# Side chains at the interface of a minibinder and AllR

The starting design is a 64-residue minibinder whose two helices and connecting loop rest against a mostly helical patch of its target, the HTH-type transcriptional repressor AllR from Pseudomonadota.

Target sequence: MNSLRRLLRVFDLFRPEQPVIDVDIICQELGYTPATAYRYLRELGDAGFLKRLPRGYALGPRIVTLEHQMANYDPLLACSRDLVDRLVDDTGLDALVSEWHGDSVVNVLIQRGSDVGPVGGDRGRPIDLFHSATSRVVLAYLLPRQIRRIYDAHAIPSGLLHLGLAWKPFTKSLLAIRKQGYCISESELHPGRSGVAAPIFDEKRRVLGSMTLVGRSERFRAFQPGYLCDLVTGAASELTARIALQ

Starting binder: MKTEAEKKIEEVEDILDQMLIHIEFFIGIADPDDDSDGDATDADVKLFLELMRDSLKKIKETLK

All structures and outcomes here are computed predictions, plausible but unconfirmed by experiment.

The binder's first helix lies across target P144, L175 and R178, its loop meets target K168, and its second helix runs past target K172, A176 and K179. Below, residues numbered above 64 belong to the target, and the rest to the binder. Each round makes one substitution in the parent sequence, meaning the best design so far.

## The first helix

Problem 1. Should the Q18→M variant be expected to bind worse than the parent sequence?

Solution. Yes, it is predicted to bind worse, so Q18 stays. The glutamine hydrogen-bonds to target R178, a role for which methionine is poorly suited. Losing that bond may be the cost, but the variant cannot be placed reliably on the target, so its contacts are unknown.

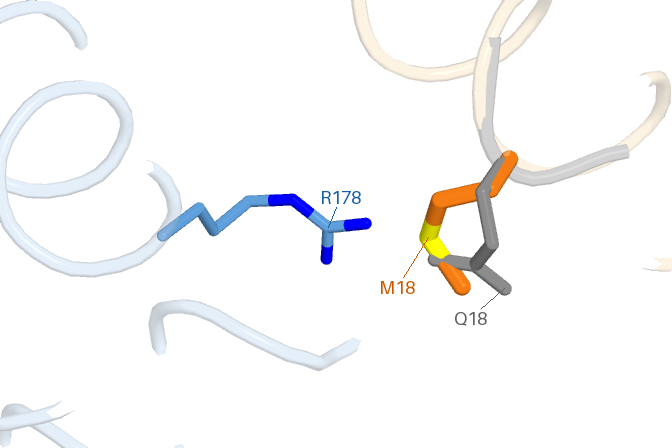
Q18→M laid onto the earlier design's pose, with the old side chain gray, the new one orange and target R178 blue. Dashes in these pictures mark polar contacts in a single prediction; the description keeps to bonds found in a majority of the models.

Problem 2. With D14→Y, is predicted binding tightened or loosened?

Solution. Tightened greatly, by the prediction, and Y14 enters the parent sequence. Aspartate only grazes target R205, whereas tyrosine lies against it, and binder E11 gains a salt bridge to the same arginine. A broad aromatic ring probably suits arginine's long chain and flat tip. The gain comes although binder I21 loses contact with L143, and F25 with P144.

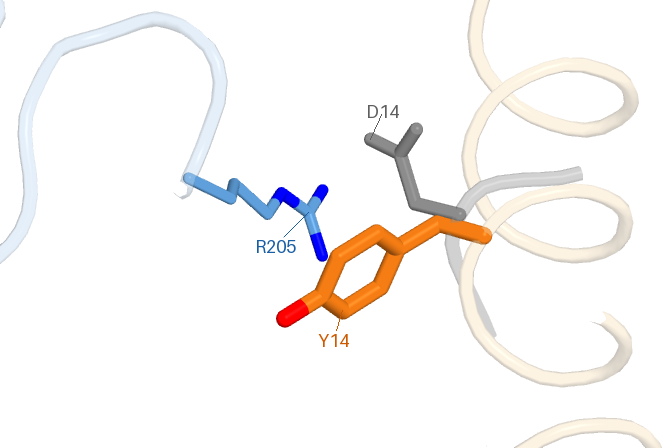
D14→Y beside target R205.

Problem 3. True or false: I21→G would outperform the parent sequence in modelled binding.

Solution. False, it is predicted to underperform badly, and I21 is kept. Isoleucine rests against target P144, while the glycine variant has no dependable placement. Glycine removes the nonpolar side chain and tends to destabilize helices, and either effect could contribute.

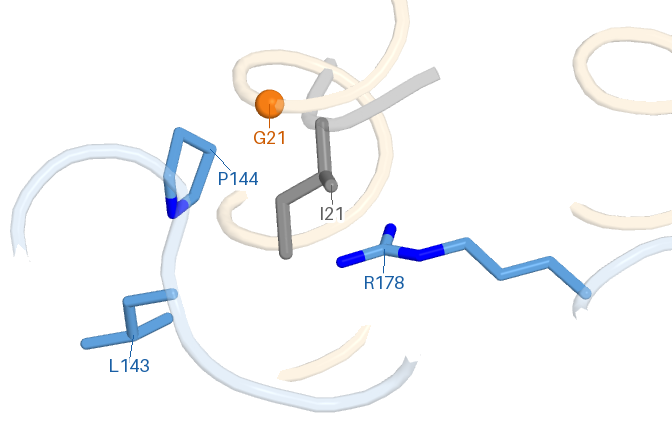
I21→G with target L143, P144 and R178.

Problem 4. Is I29→W expected to bind less well than the parent sequence?

Solution. Yes, computed binding is worse, and I29 remains. Isoleucine sits against target T171 and K172. Tryptophan keeps both contacts, reaches L175, hydrogen-bonds to T171 and makes a backbone hydrogen bond to K168, but binder F25 loses its contact with R178. The bulky ring may disturb its neighbour, and added contacts alone do not ensure a better design.

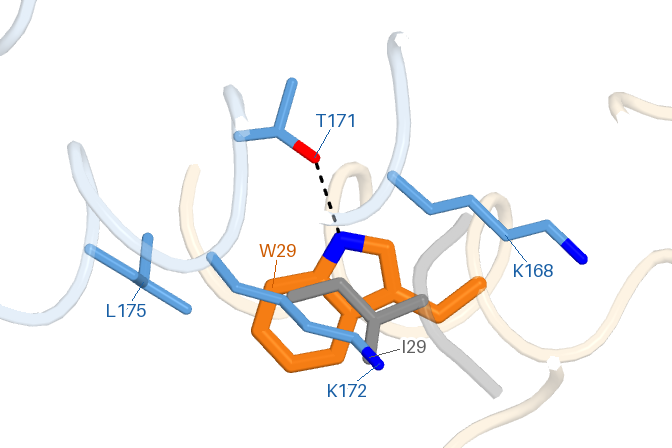
I29→W among target K168, T171, K172 and L175.

Problem 5. Does F25→M tighten or loosen modelled binding?

Solution. It is predicted to tighten it, and M25 is carried forward. Phenylalanine contacts target I147, L175 and R178. Methionine gives up I147, keeps the others and adds T171 and L174. A nonpolar chain may settle into this largely hydrophobic patch more easily than a rigid ring.

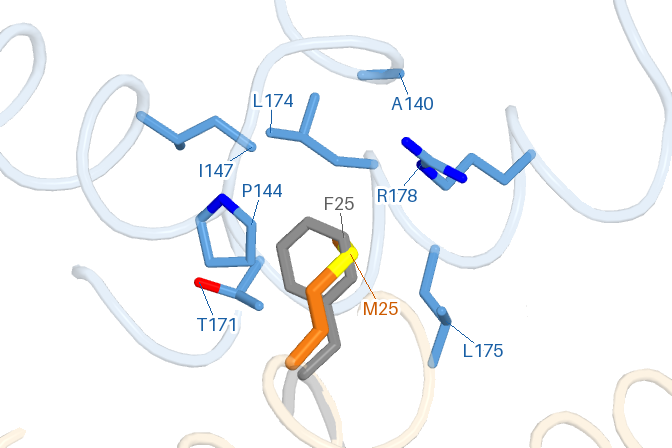
F25→M with surrounding target residues, including I147, T171, L174, L175 and R178.

## The connecting loop

Problem 6. True or false: D37→G would beat the parent sequence in predicted binding.

Solution. True, it is expected to bind better, and G37 joins the parent sequence. Aspartate leans on target P169, while glycine only brushes K168, P169 and K172. The contacts do not explain the gain, though glycine's backbone freedom might ease strain in the loop.

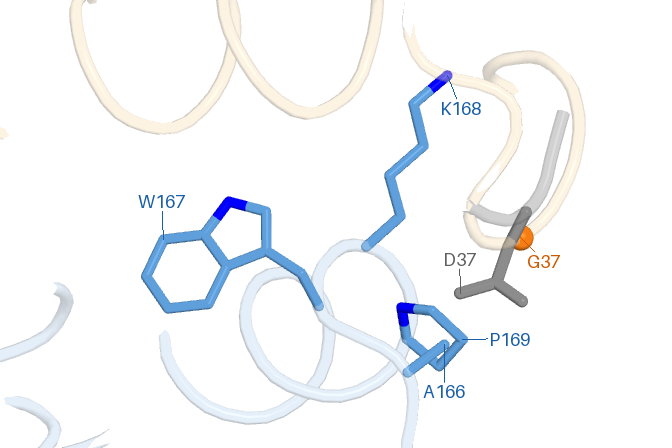
D37→G near target A166, W167, K168 and P169.

## The side facing target P144

Problem 7. Should E24→L, in the first helix, be expected to bind worse than the parent sequence?

Solution. No, predicted binding is about the same, and E24 stays. Although glutamate touches target P144 in the starting design, it has no stable target contact in the current parent sequence, and neither does leucine. That probably explains why exchanging a charge for a hydrophobic group matters so little.

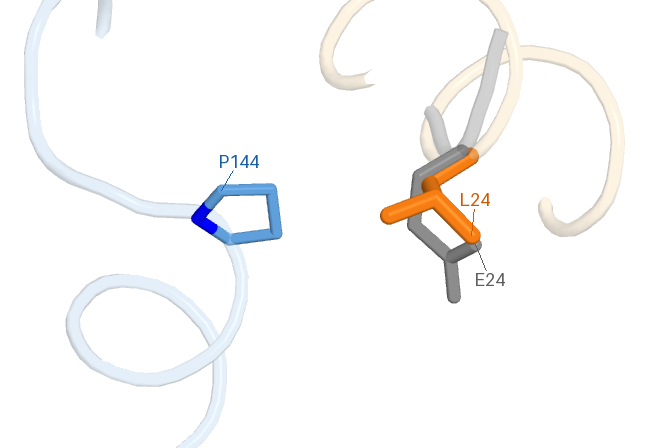
E24→L with target P144.

Problem 8. With I21→L, does computed binding become tighter or looser?

Solution. Looser, according to the prediction, so I21 is retained. Both side chains rest against target P144, which leaves the difference unexplained by contacts. Since the two are isomers, shape is a plausible cause: isoleucine branches nearer the backbone and may fit the proline ring better.

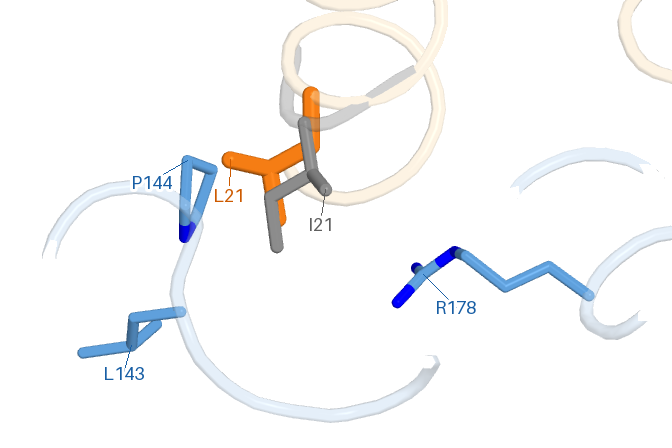
I21→L beside target L143, P144 and R178.

## Around target L175

Problem 9. True or false: L51→E would improve on the parent sequence's modelled binding.

Solution. False, it is predicted to fall far short, and L51 stays. From the second helix, leucine covers target L175 and K179. Glutamate keeps the K179 contact and adds a salt bridge to it, but leaves L175. Elsewhere, binder H22 loses its packing and hydrogen bond with R178, and G38 loses its backbone hydrogen bond to K168, while D39 gains a salt bridge to that lysine. The new charge pairs apparently cannot repay these losses.

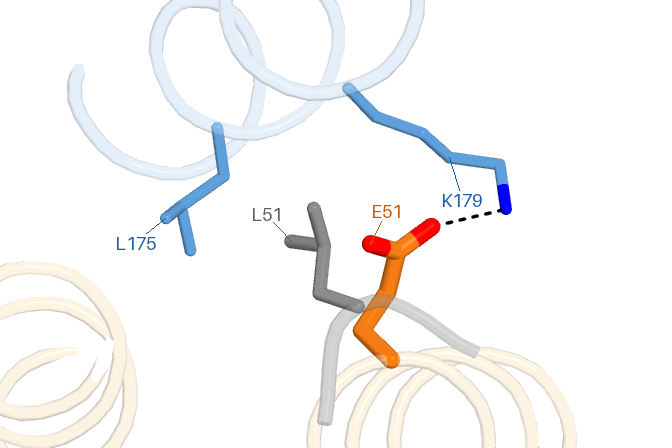
L51→E with target L175 and K179.

Problem 10. Would H22→A be expected to bind worse than the parent sequence?

Solution. Yes, modelled binding is weaker, so H22 is kept. This first-helix histidine lies against target L175 and R178 and hydrogen-bonds to the arginine, whereas alanine scarcely reaches L175. Binder I21 picks up contact with R178, but M25 loses T171 and S36 loses its hydrogen bond to the K168 backbone. Alanine seems too small to replace a ring that offers both surface and a polar partner.

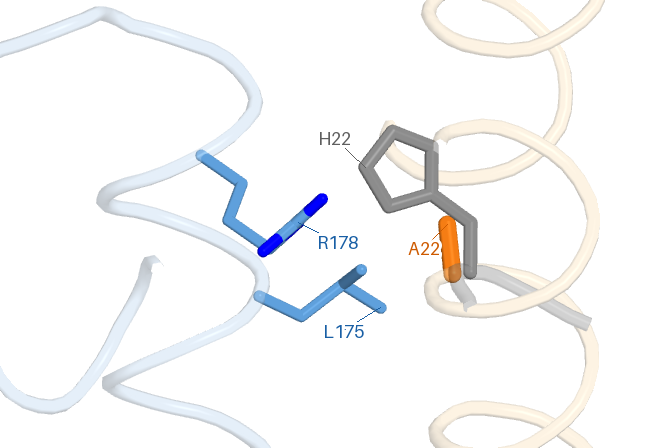
H22→A next to target L175 and R178.

Problem 11. Is predicted binding tightened or loosened by M25→L?

Solution. Seemingly neither, as the two are computed to be about level, and M25 remains. Methionine touches target T171, L174, L175 and R178, while leucine touches P144 and L175. The tie suggests that an aliphatic side chain against L175 matters more than the exact set of neighbours.

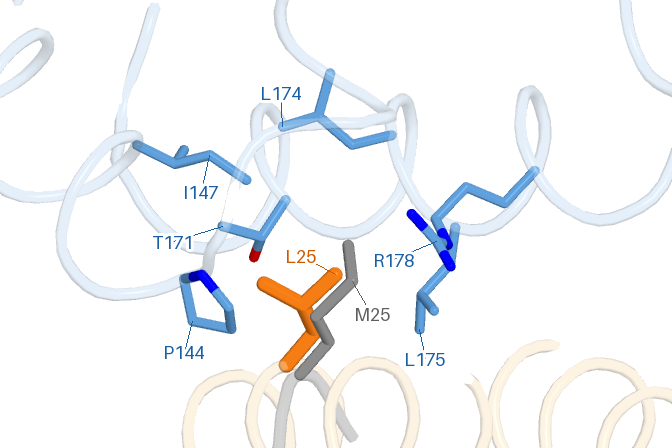
M25→L among target P144, I147, T171, L174, L175 and R178.

## Along the target's lysines and arginines

Problem 12. True or false: D44→I would outdo the parent sequence in computed binding.

Solution. False, it is predicted to do far worse, and D44 stays. This second-helix aspartate lies against target K172 and forms a salt bridge with it. Isoleucine keeps the contact but cannot pair with the charge. Binder S36 and G38 also lose their hydrogen bonds with K168, although D34 gains a salt bridge to R148. The aspartate may therefore also help seat the nearby loop.

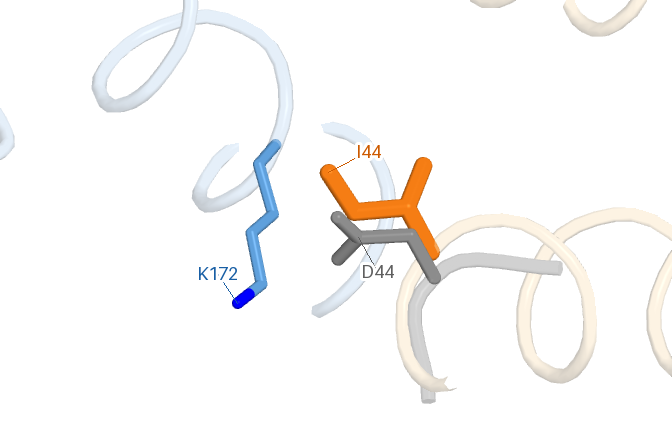
D44→I beside target K172.

Problem 13. Should Y14→S be expected to bind less well than the parent sequence?

Solution. Yes, its predicted binding is worse, and Y14 is retained. Tyrosine rests on R205, in a target loop, but serine hardly reaches it from the first helix, and binder E11 loses its salt bridge there. This mirrors round 2 and supports the inference that the large ring helps hold the arginine near E11.

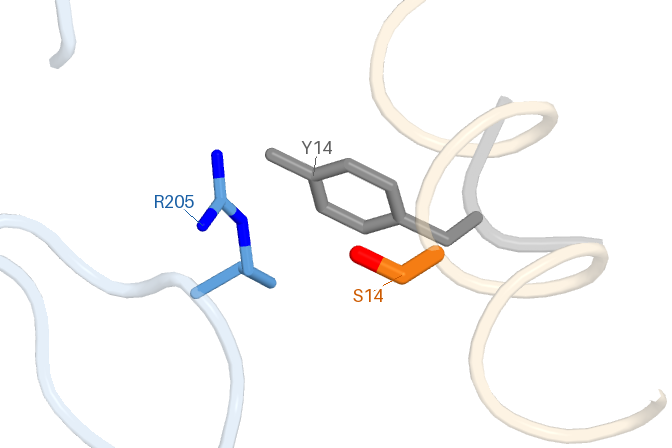
Y14→S with target R205.

Problem 14. With M25→D, is modelled binding tightened or loosened?

Solution. Loosened sharply, the prediction says, so M25 stays. Methionine nestles among target T171, L174, L175 and R178, while the aspartate variant yields no trustworthy bound arrangement. Despite the nearby arginine, burying a short, charged side chain against leucines is probably costly.

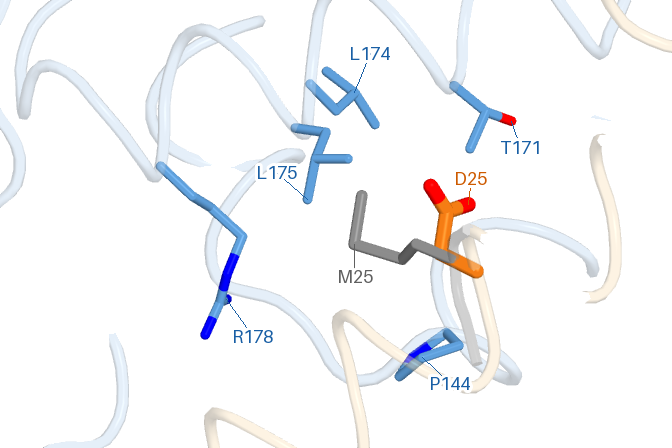
M25→D laid onto the earlier design's pose, with target P144, T171, L174, L175 and R178.

Problem 15. True or false: L47→D would surpass the parent sequence in predicted binding.

Solution. False, it is expected to underperform, and L47 is kept. This second-helix leucine spans target L175, A176 and K179, and aspartate trades that packing for a salt bridge to K179. Binder E50 also gains a bridge to that lysine, but D54 loses its own, and S36 loses its hydrogen bond to the K168 backbone. As at position 51, nonpolar coverage seems worth more than another acid.

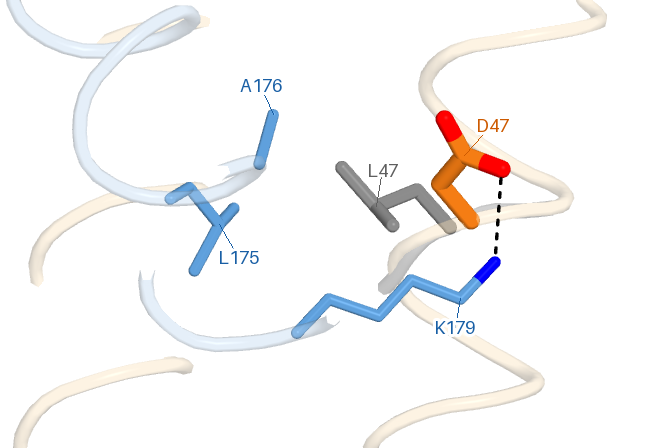
L47→D near target L175, A176 and K179.

## The interface as a whole

The best design overall carries D14→Y/F25→M/D37→G and is predicted to bind far better than the start, with a confidently modelled interface.

Final binder: MKTEAEKKIEEVEYILDQMLIHIEMFIGIADPDDDSGGDATDADVKLFLELMRDSLKKIKETLK

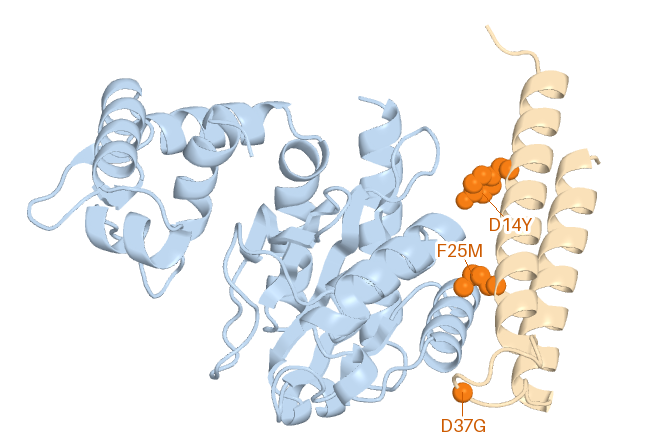
The final complex, with the target pale blue, the binder pale orange and the side chains that differ from the start as orange spheres.

The predictions favor a binder that surrounds target L175 with nonpolar side chains: methionine or leucine at 25, and leucines at 47 and 51. On the flanks, they prefer isoleucine at 21 against target P144, and at 29 against T171 and K172.

Around this centre, they favor a suitable partner for each basic target residue. Binder Q18 and H22 hydrogen-bond to R178, D44 pairs with K172, and aromatic Y14 lies against R205. Salt bridges from E11 to R205 and from D54 to K179 are also modelled, though neither acid is varied. The binder loop hydrogen-bonds with K168 and does better with glycine than aspartate at 37, while position 24 accepts glutamate or leucine.

The predictions argue against acids at 25, 47 or 51, however positive the surrounding surface looks. They also disfavor small side chains at 14, 21 or 22, leucine at 21, tryptophan at 29, and nonpolar replacements for Q18 or D44.